# Varying a minibinder against a DUF423 protein

The target is a DUF423-domain-containing protein from Trypanosomatidae.

Target sequence: MSANIRTALSGTNVPMMAAGLSGGLGVVLGALGSHAFLELMDTNQFKAYNIANQYHLVHSVAMLVVAAIAPRVAEPAATHFRRAYALFACGTLILASSRYIYSTVHKPHFLSKLPIMGGAMLAAGWVCVALGGSVTKH

Starting binder sequence: HEDMKEIKKALRIALTILTLHAIDKVLTIGYITKKRKETKAKRDKYKADGKDEKKYEKAKALYKMLIDAINIDKEQLALILQQIAVVIAGLLQ

Modelled complex:
């Protein structure tokens, strides 16, 4: 029974809250990774970790902005922005987590296709943003 | 007008997140710089002693890694500052 959960969240922009938490986590992981990398990783792993952190933060901000826009525009633009949010969220999770794992595992296996999948999802999210912008009335 | 206020609110939160990350990078660069100086001193001591070749090689490797870490963190800081400038420009419209 989820009615109590829906009532508790009814006054909250949950997508915007999730974006803010993701951004906060990105800041924390950036700080911790720089210290941990001093003793655990080579240069390539450290570079990969910082790339993951950059994508994590940039797309957390993108999620935040789209979460603010989507409920305030008419269809079909609202659907495009909701799709963009979902693609940013899933793409960030896949890309950032796969790169964080690569950067913390010595001699990582390059058979993972997750960074490619995450990157494609992020790119599709930006296309959805462009589509939303293109159908917004002047 | 009310719709623009919510977007600007999201941009202000983004600015806060990016600024905190930039401050962290500045502090991290300072920390790594200090640790680099300490590691250089250990490397030089072990080389002068001559009897702890394994300790010398470990300190030498760590010293090189710390140089790379500083350069990587400086690059990321520059990108964060660019992102901050974009957000500020958006807020000033």
């Amino acid at each position: 029974m989820s009615a109590n959960i829906r009532t508790a969240l009814s006054g909250t922009n949950v997508p915007m809250m999730a974006a803010g938490l993701s951004g906060g986590l990105g800041v924390v992981l950036g700080a911790l990774g720089s210290h941990a990398f001093l003793e655990l990783m080579d240069t390539n792993q450290f570079k990969a970790y910082n790339i993951a952190n950059q994508y994590h933060l940039v797309h957390s901000v993108a999620m935040l902005v789209v979460a603010a826009i989507a409920p305030r525009v008419a269809e079909p633009a609202a659907t495009h922005f909701r799709r963009a949010y979902a693609l940013f969220a899933c793409g960030t999770l896949i890309l950032a987590s796969s790169r964080y794992i690569y950067s913390t595992v010595h001699k990582p296996h390059f058979l993972s296709k997750l960074p490619i999948m995450g990157g494609a999802m992020l790119a599709a999210g930006w296309v959805c943003v462009a589509l939303g912008g293109s159908v917004t009335k002047h | 007008h009310e719709d623009m206020k919510e977007i600007k609110k999201a941009l202000r939160i983004a600015l806060t997140i990016l600024t905190l990350h930039a401050i962290d990078k500045v502090l991290t660069i300072g920390y790594i710089t200090k640790k680099r100086k300490e590691t250089k001193a250990k490397r030089d001591k072990y080389k002068a002693d001559g009897k702890d070749e394994k300790k010398y090689e470990k300190a030498k490797a760590l010293y090189k890694m710390l140089i790379d870490a500083i350069n990587i963190d400086k690059e990321q800081l520059a990108l964060i500052l660019q992102q901050i400038a974009v957000v500020i420009a958006g807020l000033l419209q």

All structures and outcomes below are computed predictions, not measurements.

## 1. D68F

Binder D68, on helix 2, rests against target T43 and hydrogen-bonds to it. With phenylalanine here, the design is predicted to bind more weakly. It has no reliable modelled pose, but losing the hydrogen bond is a plausible cause. The starting sequence remains the working design.

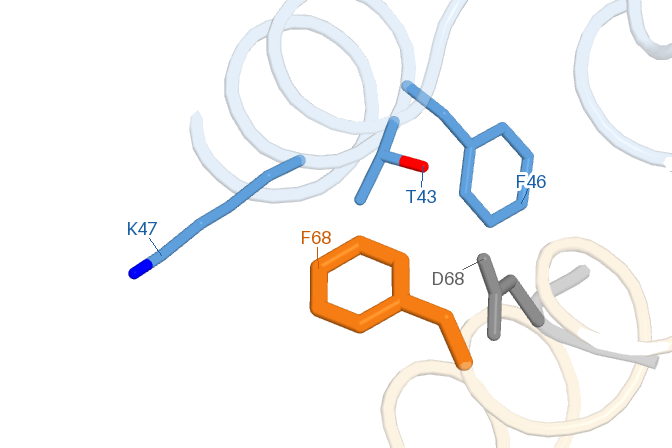
D68F beside target T43, F46 and K47, with the old side chain gray, the new one orange and target residues blue. These views use one predicted model apiece and draw its polar contacts as dashes; the text goes by what most predictions agree on, which may be fewer bonds.

## 2. L62F

Binder L62, on helix 2, has no consistent contact with the target. Substituting phenylalanine is expected to reduce affinity, so leucine stays. The variant's placement is uncertain, and the contacts do not explain the loss.

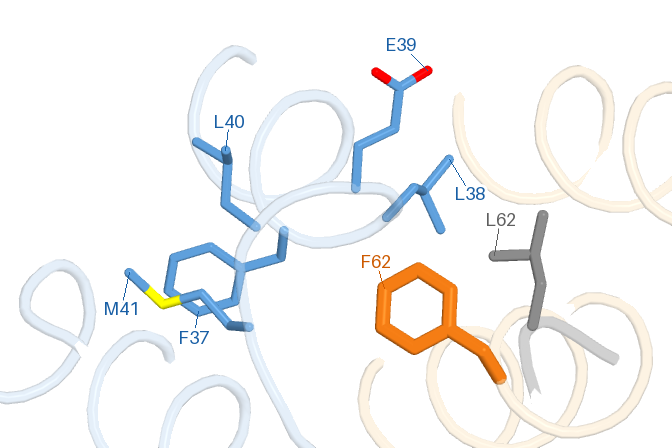
L62F overlaid on the earlier pose, near target L38, E39 and M41.

## 3. T28A, A69F and D73Q

On binder helix 1, T28 touches target S34, while A69 and D73 on helix 2 both meet target F46. Together, the substitutions are predicted to stabilize the complex, and all three enter the working design.

A28 only grazes target S34 and H35, and F69 spreads across target L38, D42, T43 and F46. Q73 keeps the F46 contact and adds a hydrogen bond to target N50, while binder L20 now reaches target V27. The new bond may help, but this design cannot separate the three effects.

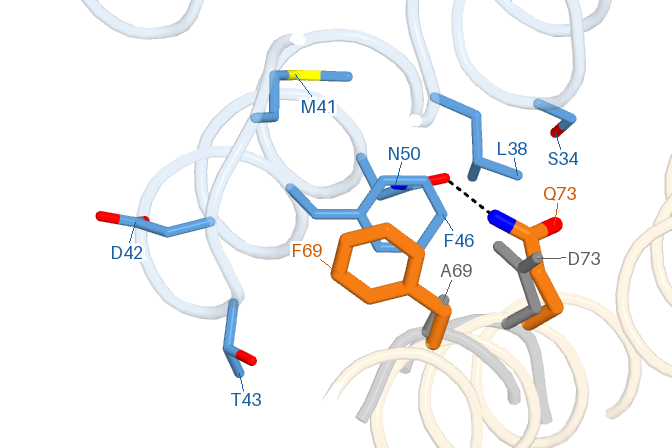
A69F and D73Q with target S34, L38, F46 and N50.

## 4. H21M

Binder H21, midway along helix 1, hydrogen-bonds to target N53 and leans on target L57. The methionine variant is a far poorer predicted binder and is set aside. It cannot be placed confidently. Methionine offers nonpolar bulk, but the site probably needs histidine's polar ring.

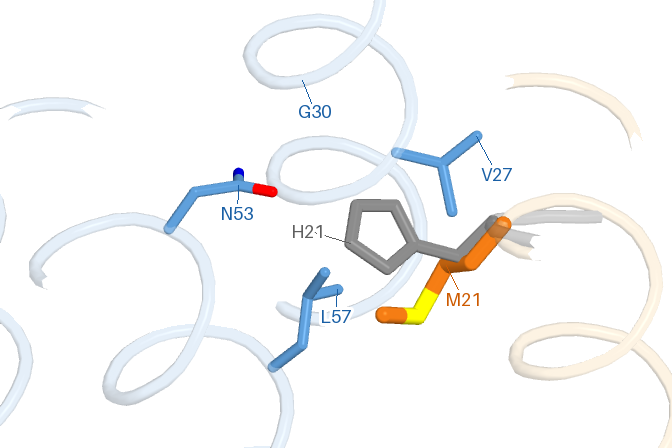
H21M among target V27, G30, N53 and L57.

## 5. Q76M

Binder Q76, on helix 2, lies against target N50 and hydrogen-bonds to target Q54. Methionine is expected to enhance affinity and is carried forward. M76 contacts both residues without the hydrogen bond. A flexible nonpolar chain may cover this surface while costing less to remove from water than an amide does.

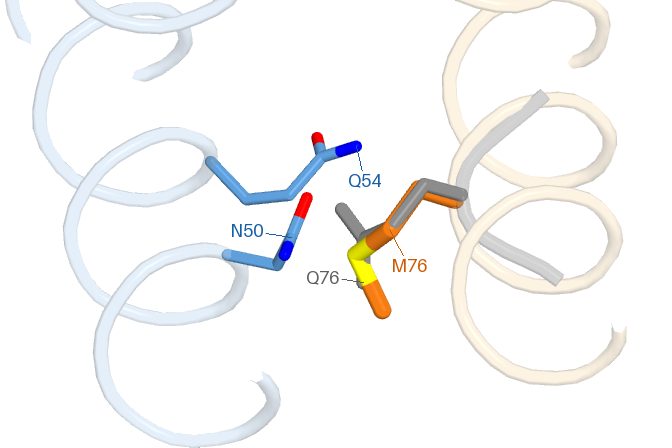
Q76M beside target N50 and Q54.

## 6. Q73D

Binder Q73 touches target F46 and hydrogen-bonds to target N50. Returning it to aspartate is predicted to destabilize the complex greatly, so glutamine stays. No dependable pose emerges. Aspartate may be too short to make the same bond, and its charge is costly to bury. This single reversal suggests that D73Q contributes to the gain in design 3.

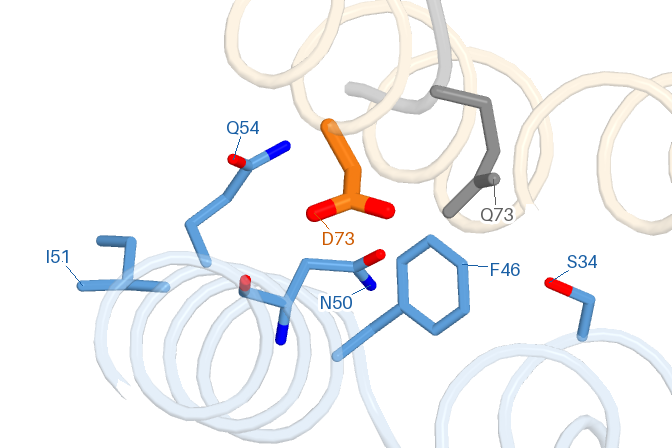
Q73D overlaid on the earlier pose, with target S34, F46 and N50.

## 7. D24L

On helix 1, binder D24 sits against target A31 and hydrogen-bonds to its backbone. The leucine design is expected to be a much weaker binder and is dropped. L24 touches target V27 and A31 but cannot make the hydrogen bond, which apparently matters more than added nonpolar contact.

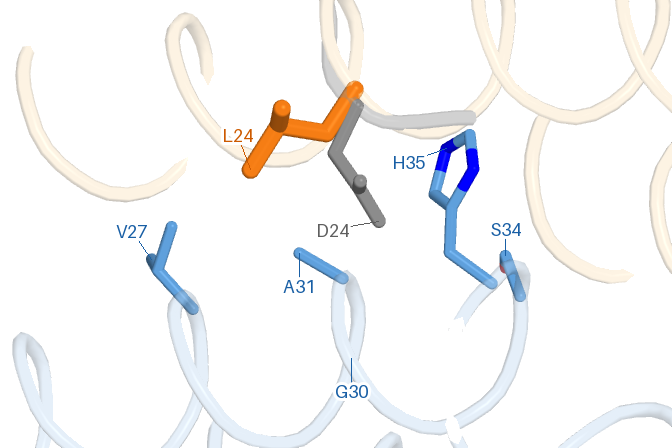
D24L with target V27, A31 and H35.

## 8. E2D

Binder E2, at the start of helix 1, makes no lasting target contact. Shortening it to aspartate leaves predicted affinity about the same, and the working design keeps E2. D2 only brushes target R72, consistent with a position on the fringe of the interface.

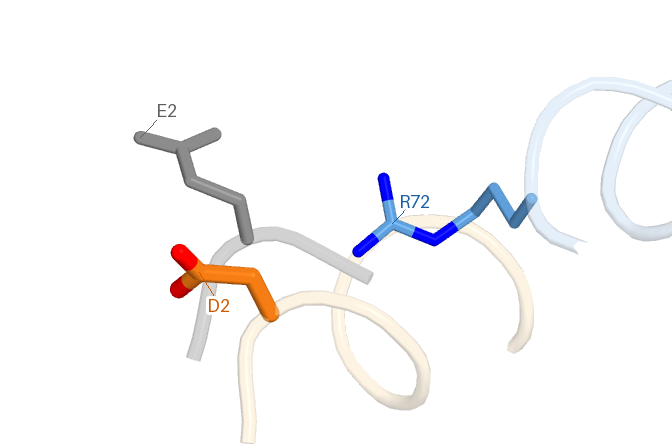
E2D near target R72.

## 9. I72D, L79I and Q83N

Along binder helix 2, I72 nestles against target F46, K47 and N50. Binder L79 lightly touches target Q54, and Q83 skims target Q54 and V58. The combined design is predicted to bind much more weakly, and none of its substitutions is kept.

Its pose is unresolved. Putting a charge where isoleucine was well packed is a reasonable suspect, although the other two changes could contribute.

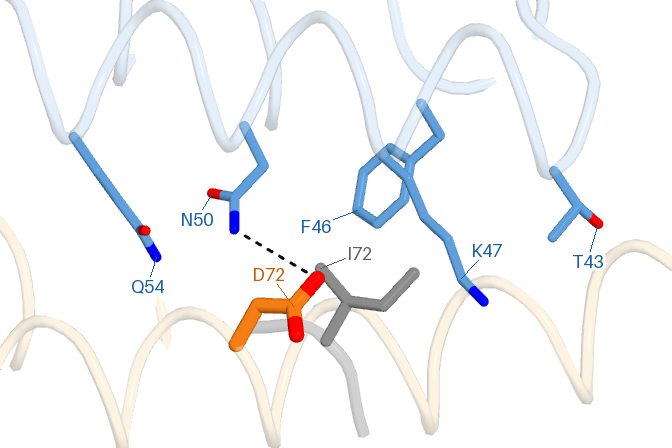
I72D with target F46, K47 and N50.

## 10. A14Y, M65Y and Q83I

Binder A14, on helix 1, faces target V61. On helix 2, M65 contacts target D42 and Q83 grazes target Q54 and V58. These substitutions are expected to reduce affinity sharply, so the working design stands.

There is no trustworthy pose to inspect. Tyrosine may overfill the space that A14 occupies, but its effect is not isolated.

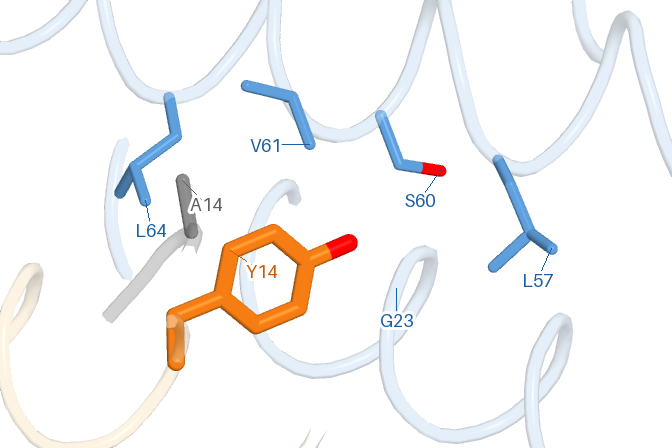
A14Y among target L57, V61 and L64.

## 11. E6D

Binder E6, on helix 1, lies alongside target R72. With aspartate, the design is predicted to bind about as tightly, and E6 is retained. D6 forms a salt bridge with R72, suggesting that either acidic side chain suits this positive neighbor.

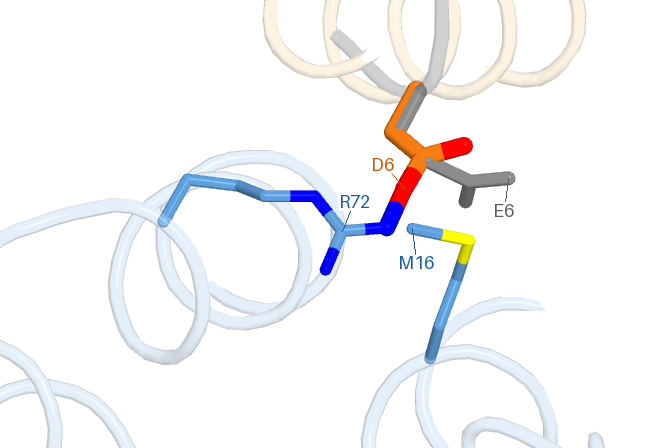
E6D beside target M16 and R72.

## 12. F69A

Binder F69 contacts target L38, D42, T43 and F46. Restoring alanine gives a better predicted binder, which becomes the working design.

A69 touches only F46, but binder L62, M65 and L66 gain contacts with target E39, F46 and L38, respectively. Removing the ring probably lets this stretch of helix 2 settle against the target. A favorable combination, such as design 3, can thus carry a substitution worth undoing.

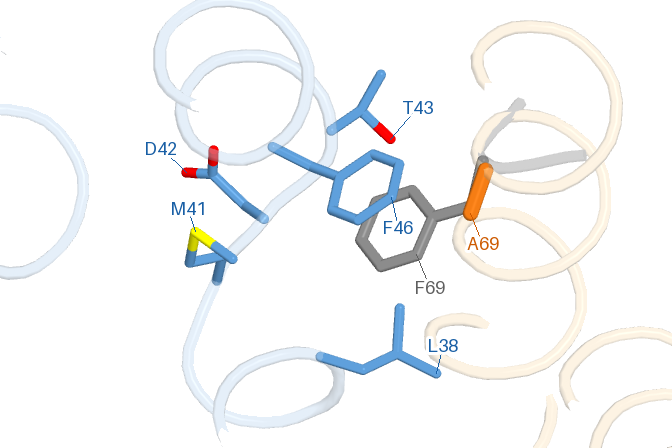
F69A with target L38, D42, T43 and F46.

## 13. E6R

In the working design, binder E6 now both touches target R72 and forms a salt bridge with it. Arginine is predicted to destabilize the complex and is not adopted. R6 puts a positive charge close to R72. The repulsion likely outweighs two gains: a salt bridge from binder D3 to R72, and a hydrogen bond from binder D24 to the backbone of target A31.

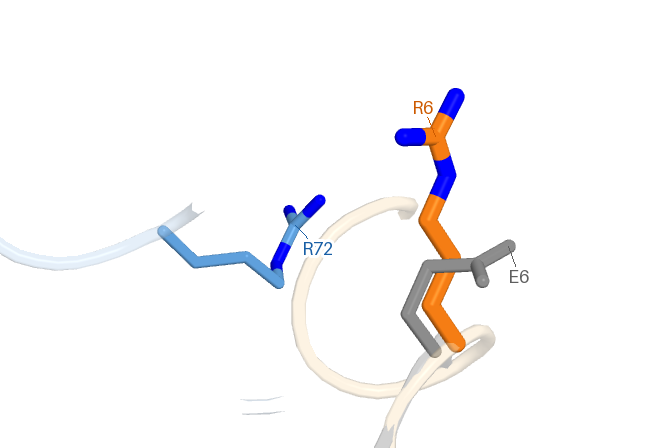
E6R beside target R72.

## 14. H21L

Binder H21 still hydrogen-bonds to target N53 and contacts target L57. With leucine, the design is predicted to bind far more weakly, so histidine remains. The pose is uncertain, as with methionine. Two nonpolar replacements now point to a need for hydrogen bonding, or for the flat ring itself.

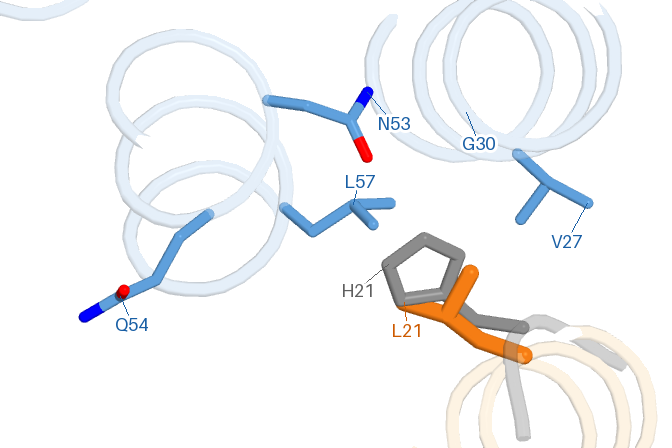
H21L with target N53, Q54 and L57.

## 15. D3Q

Near the start of helix 1, binder D3 rests on target R72. Glutamine is expected to leave affinity essentially unchanged, and D3 stays. Q3 keeps the contact and hydrogen-bonds to the R72 backbone. At this edge, such a bond may simply replace one with water.

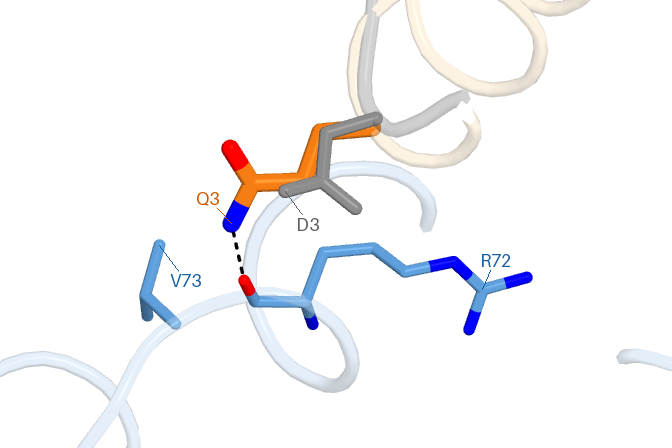
D3Q near target R72 and V73.

## 16. A10F

Binder A10, on helix 1, tucks against target L64. Phenylalanine makes this a much poorer predicted binder and is discarded. F10 reaches target M16, A67 and A68 instead. Meanwhile, binder I7 loses contact with target I69, and binder H21 loses its bond to target N53. The large ring probably shifts the helix out of its close fit.

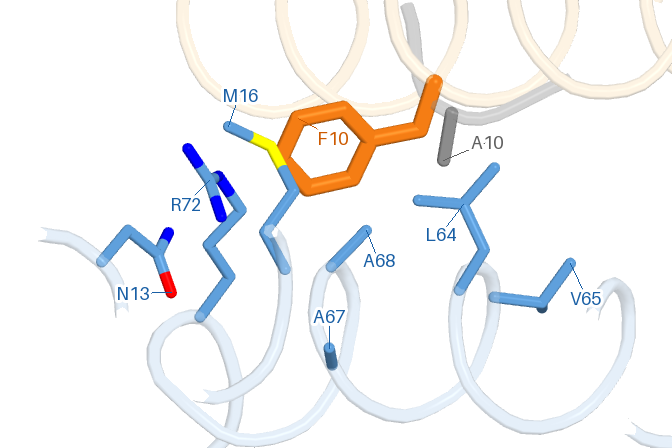
A10F among target M16, L64, A67 and A68.

## 17. A28I

Binder A28 makes only glancing contact with target S34 and H35. Isoleucine is expected to reduce affinity greatly, so alanine is kept. I28 presses against S34, which alone does not explain the loss. There may be too little room for a branched side chain, and isoleucine also favors a helix less than alanine does.

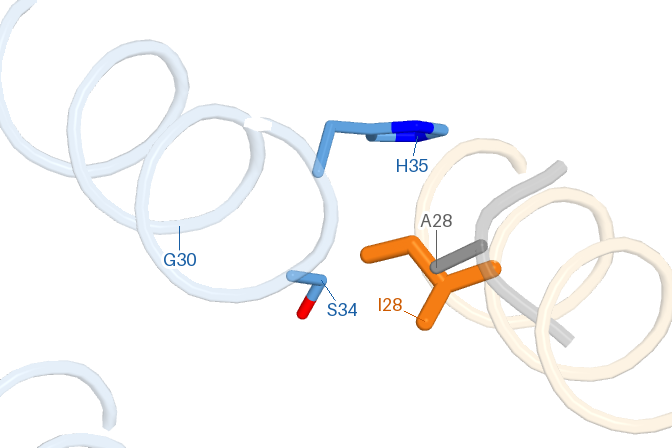
A28I beside target G30, S34 and H35.

## 18. I80T

Binder I80, on helix 2, scarcely reaches target Q54. The threonine design is predicted to bind more tightly and becomes the working design.

T80 hydrogen-bonds to Q54, likely giving that amide a more suitable partner. Farther away, binder E6 gains contacts with target M16 and A68, and binder K9 with M16. Binder H21 loses its bond to target N53 but bonds to Q54 in this design, so its exact partner seems able to vary.

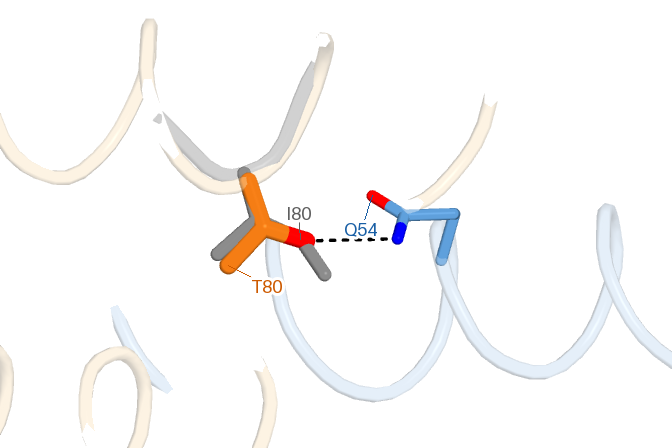
I80T beside target Q54.

## 19. A10L, I17V and M65S

On binder helix 1, A10 meets target L64 and I17 covers target G23. On helix 2, M65 lies across target L38, D42 and F46. Changing all three is predicted to destabilize the complex severely, and the design is not retained.

L10 contacts target M16, L64 and A68, while the smaller V17 and S65 hardly reach the target. Binder M76 gains a backbone hydrogen bond to target Q54, but binder E6 parts from target M16 and A68, and binder I7 from target I69. Crowding at position 10 and lost packing at 17 and 65 could each contribute.

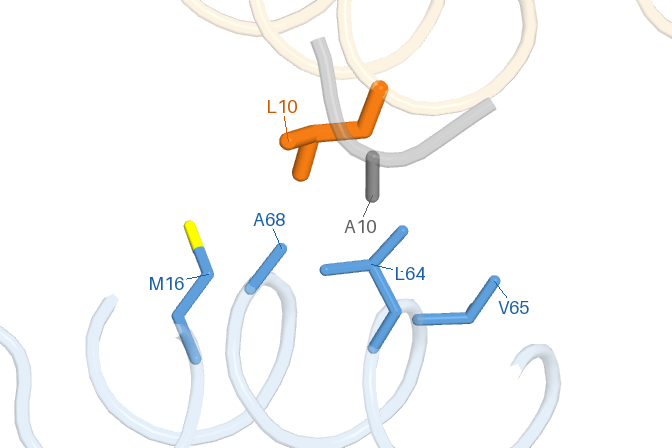
A10L with target M16, L64, V65 and A68.

## The final design and what the target favors

Design 18 is the best overall and is expected to be a much stronger binder than the start. It carries T28A, D73Q, Q76M and I80T.

Final sequence: HEDMKEIKKALRIALTILTLHAIDKVLAIGYITKKRKETKAKRDKYKADGKDEKKYEKAKALYKMLIDAINIQKEMLALTLQQIAVVIAGLLQ

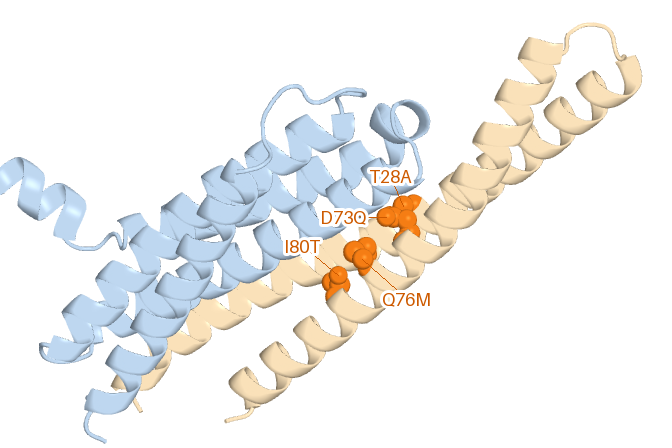
The final complex, with the target pale blue, the binder pale orange and side chains that differ from the start as orange spheres.

On binder helix 1, the predictions favor a close nonpolar fit, with A10, I13, A14 and I17 against target L64, M16, V61 and G23. Alanine is preferred over the larger residues tried at 10 and 28. Between these lie two polar anchors, H21 and D24, which in the final model hydrogen-bond to target Q54 and H35. An acidic residue at 6 complements target R72, while positions 2 and 3 tolerate the mild changes tried.

On helix 2, the predictions favor D68 bonded to target T43, with a small A69 and nonpolar M65 and I72 around target F46, although 65 and 72 are varied only in combinations. Q73 supplies a neutral amide for target S34 and N50, M76 covers target N50 and Q54, and T80 offers Q54 a hydroxyl.

The changes to avoid, by these predictions, are added bulk at binder positions 10, 28, 62 and 69, nonpolar replacements at 21, 24 and 68, aspartate at 73, and a positive charge at 6.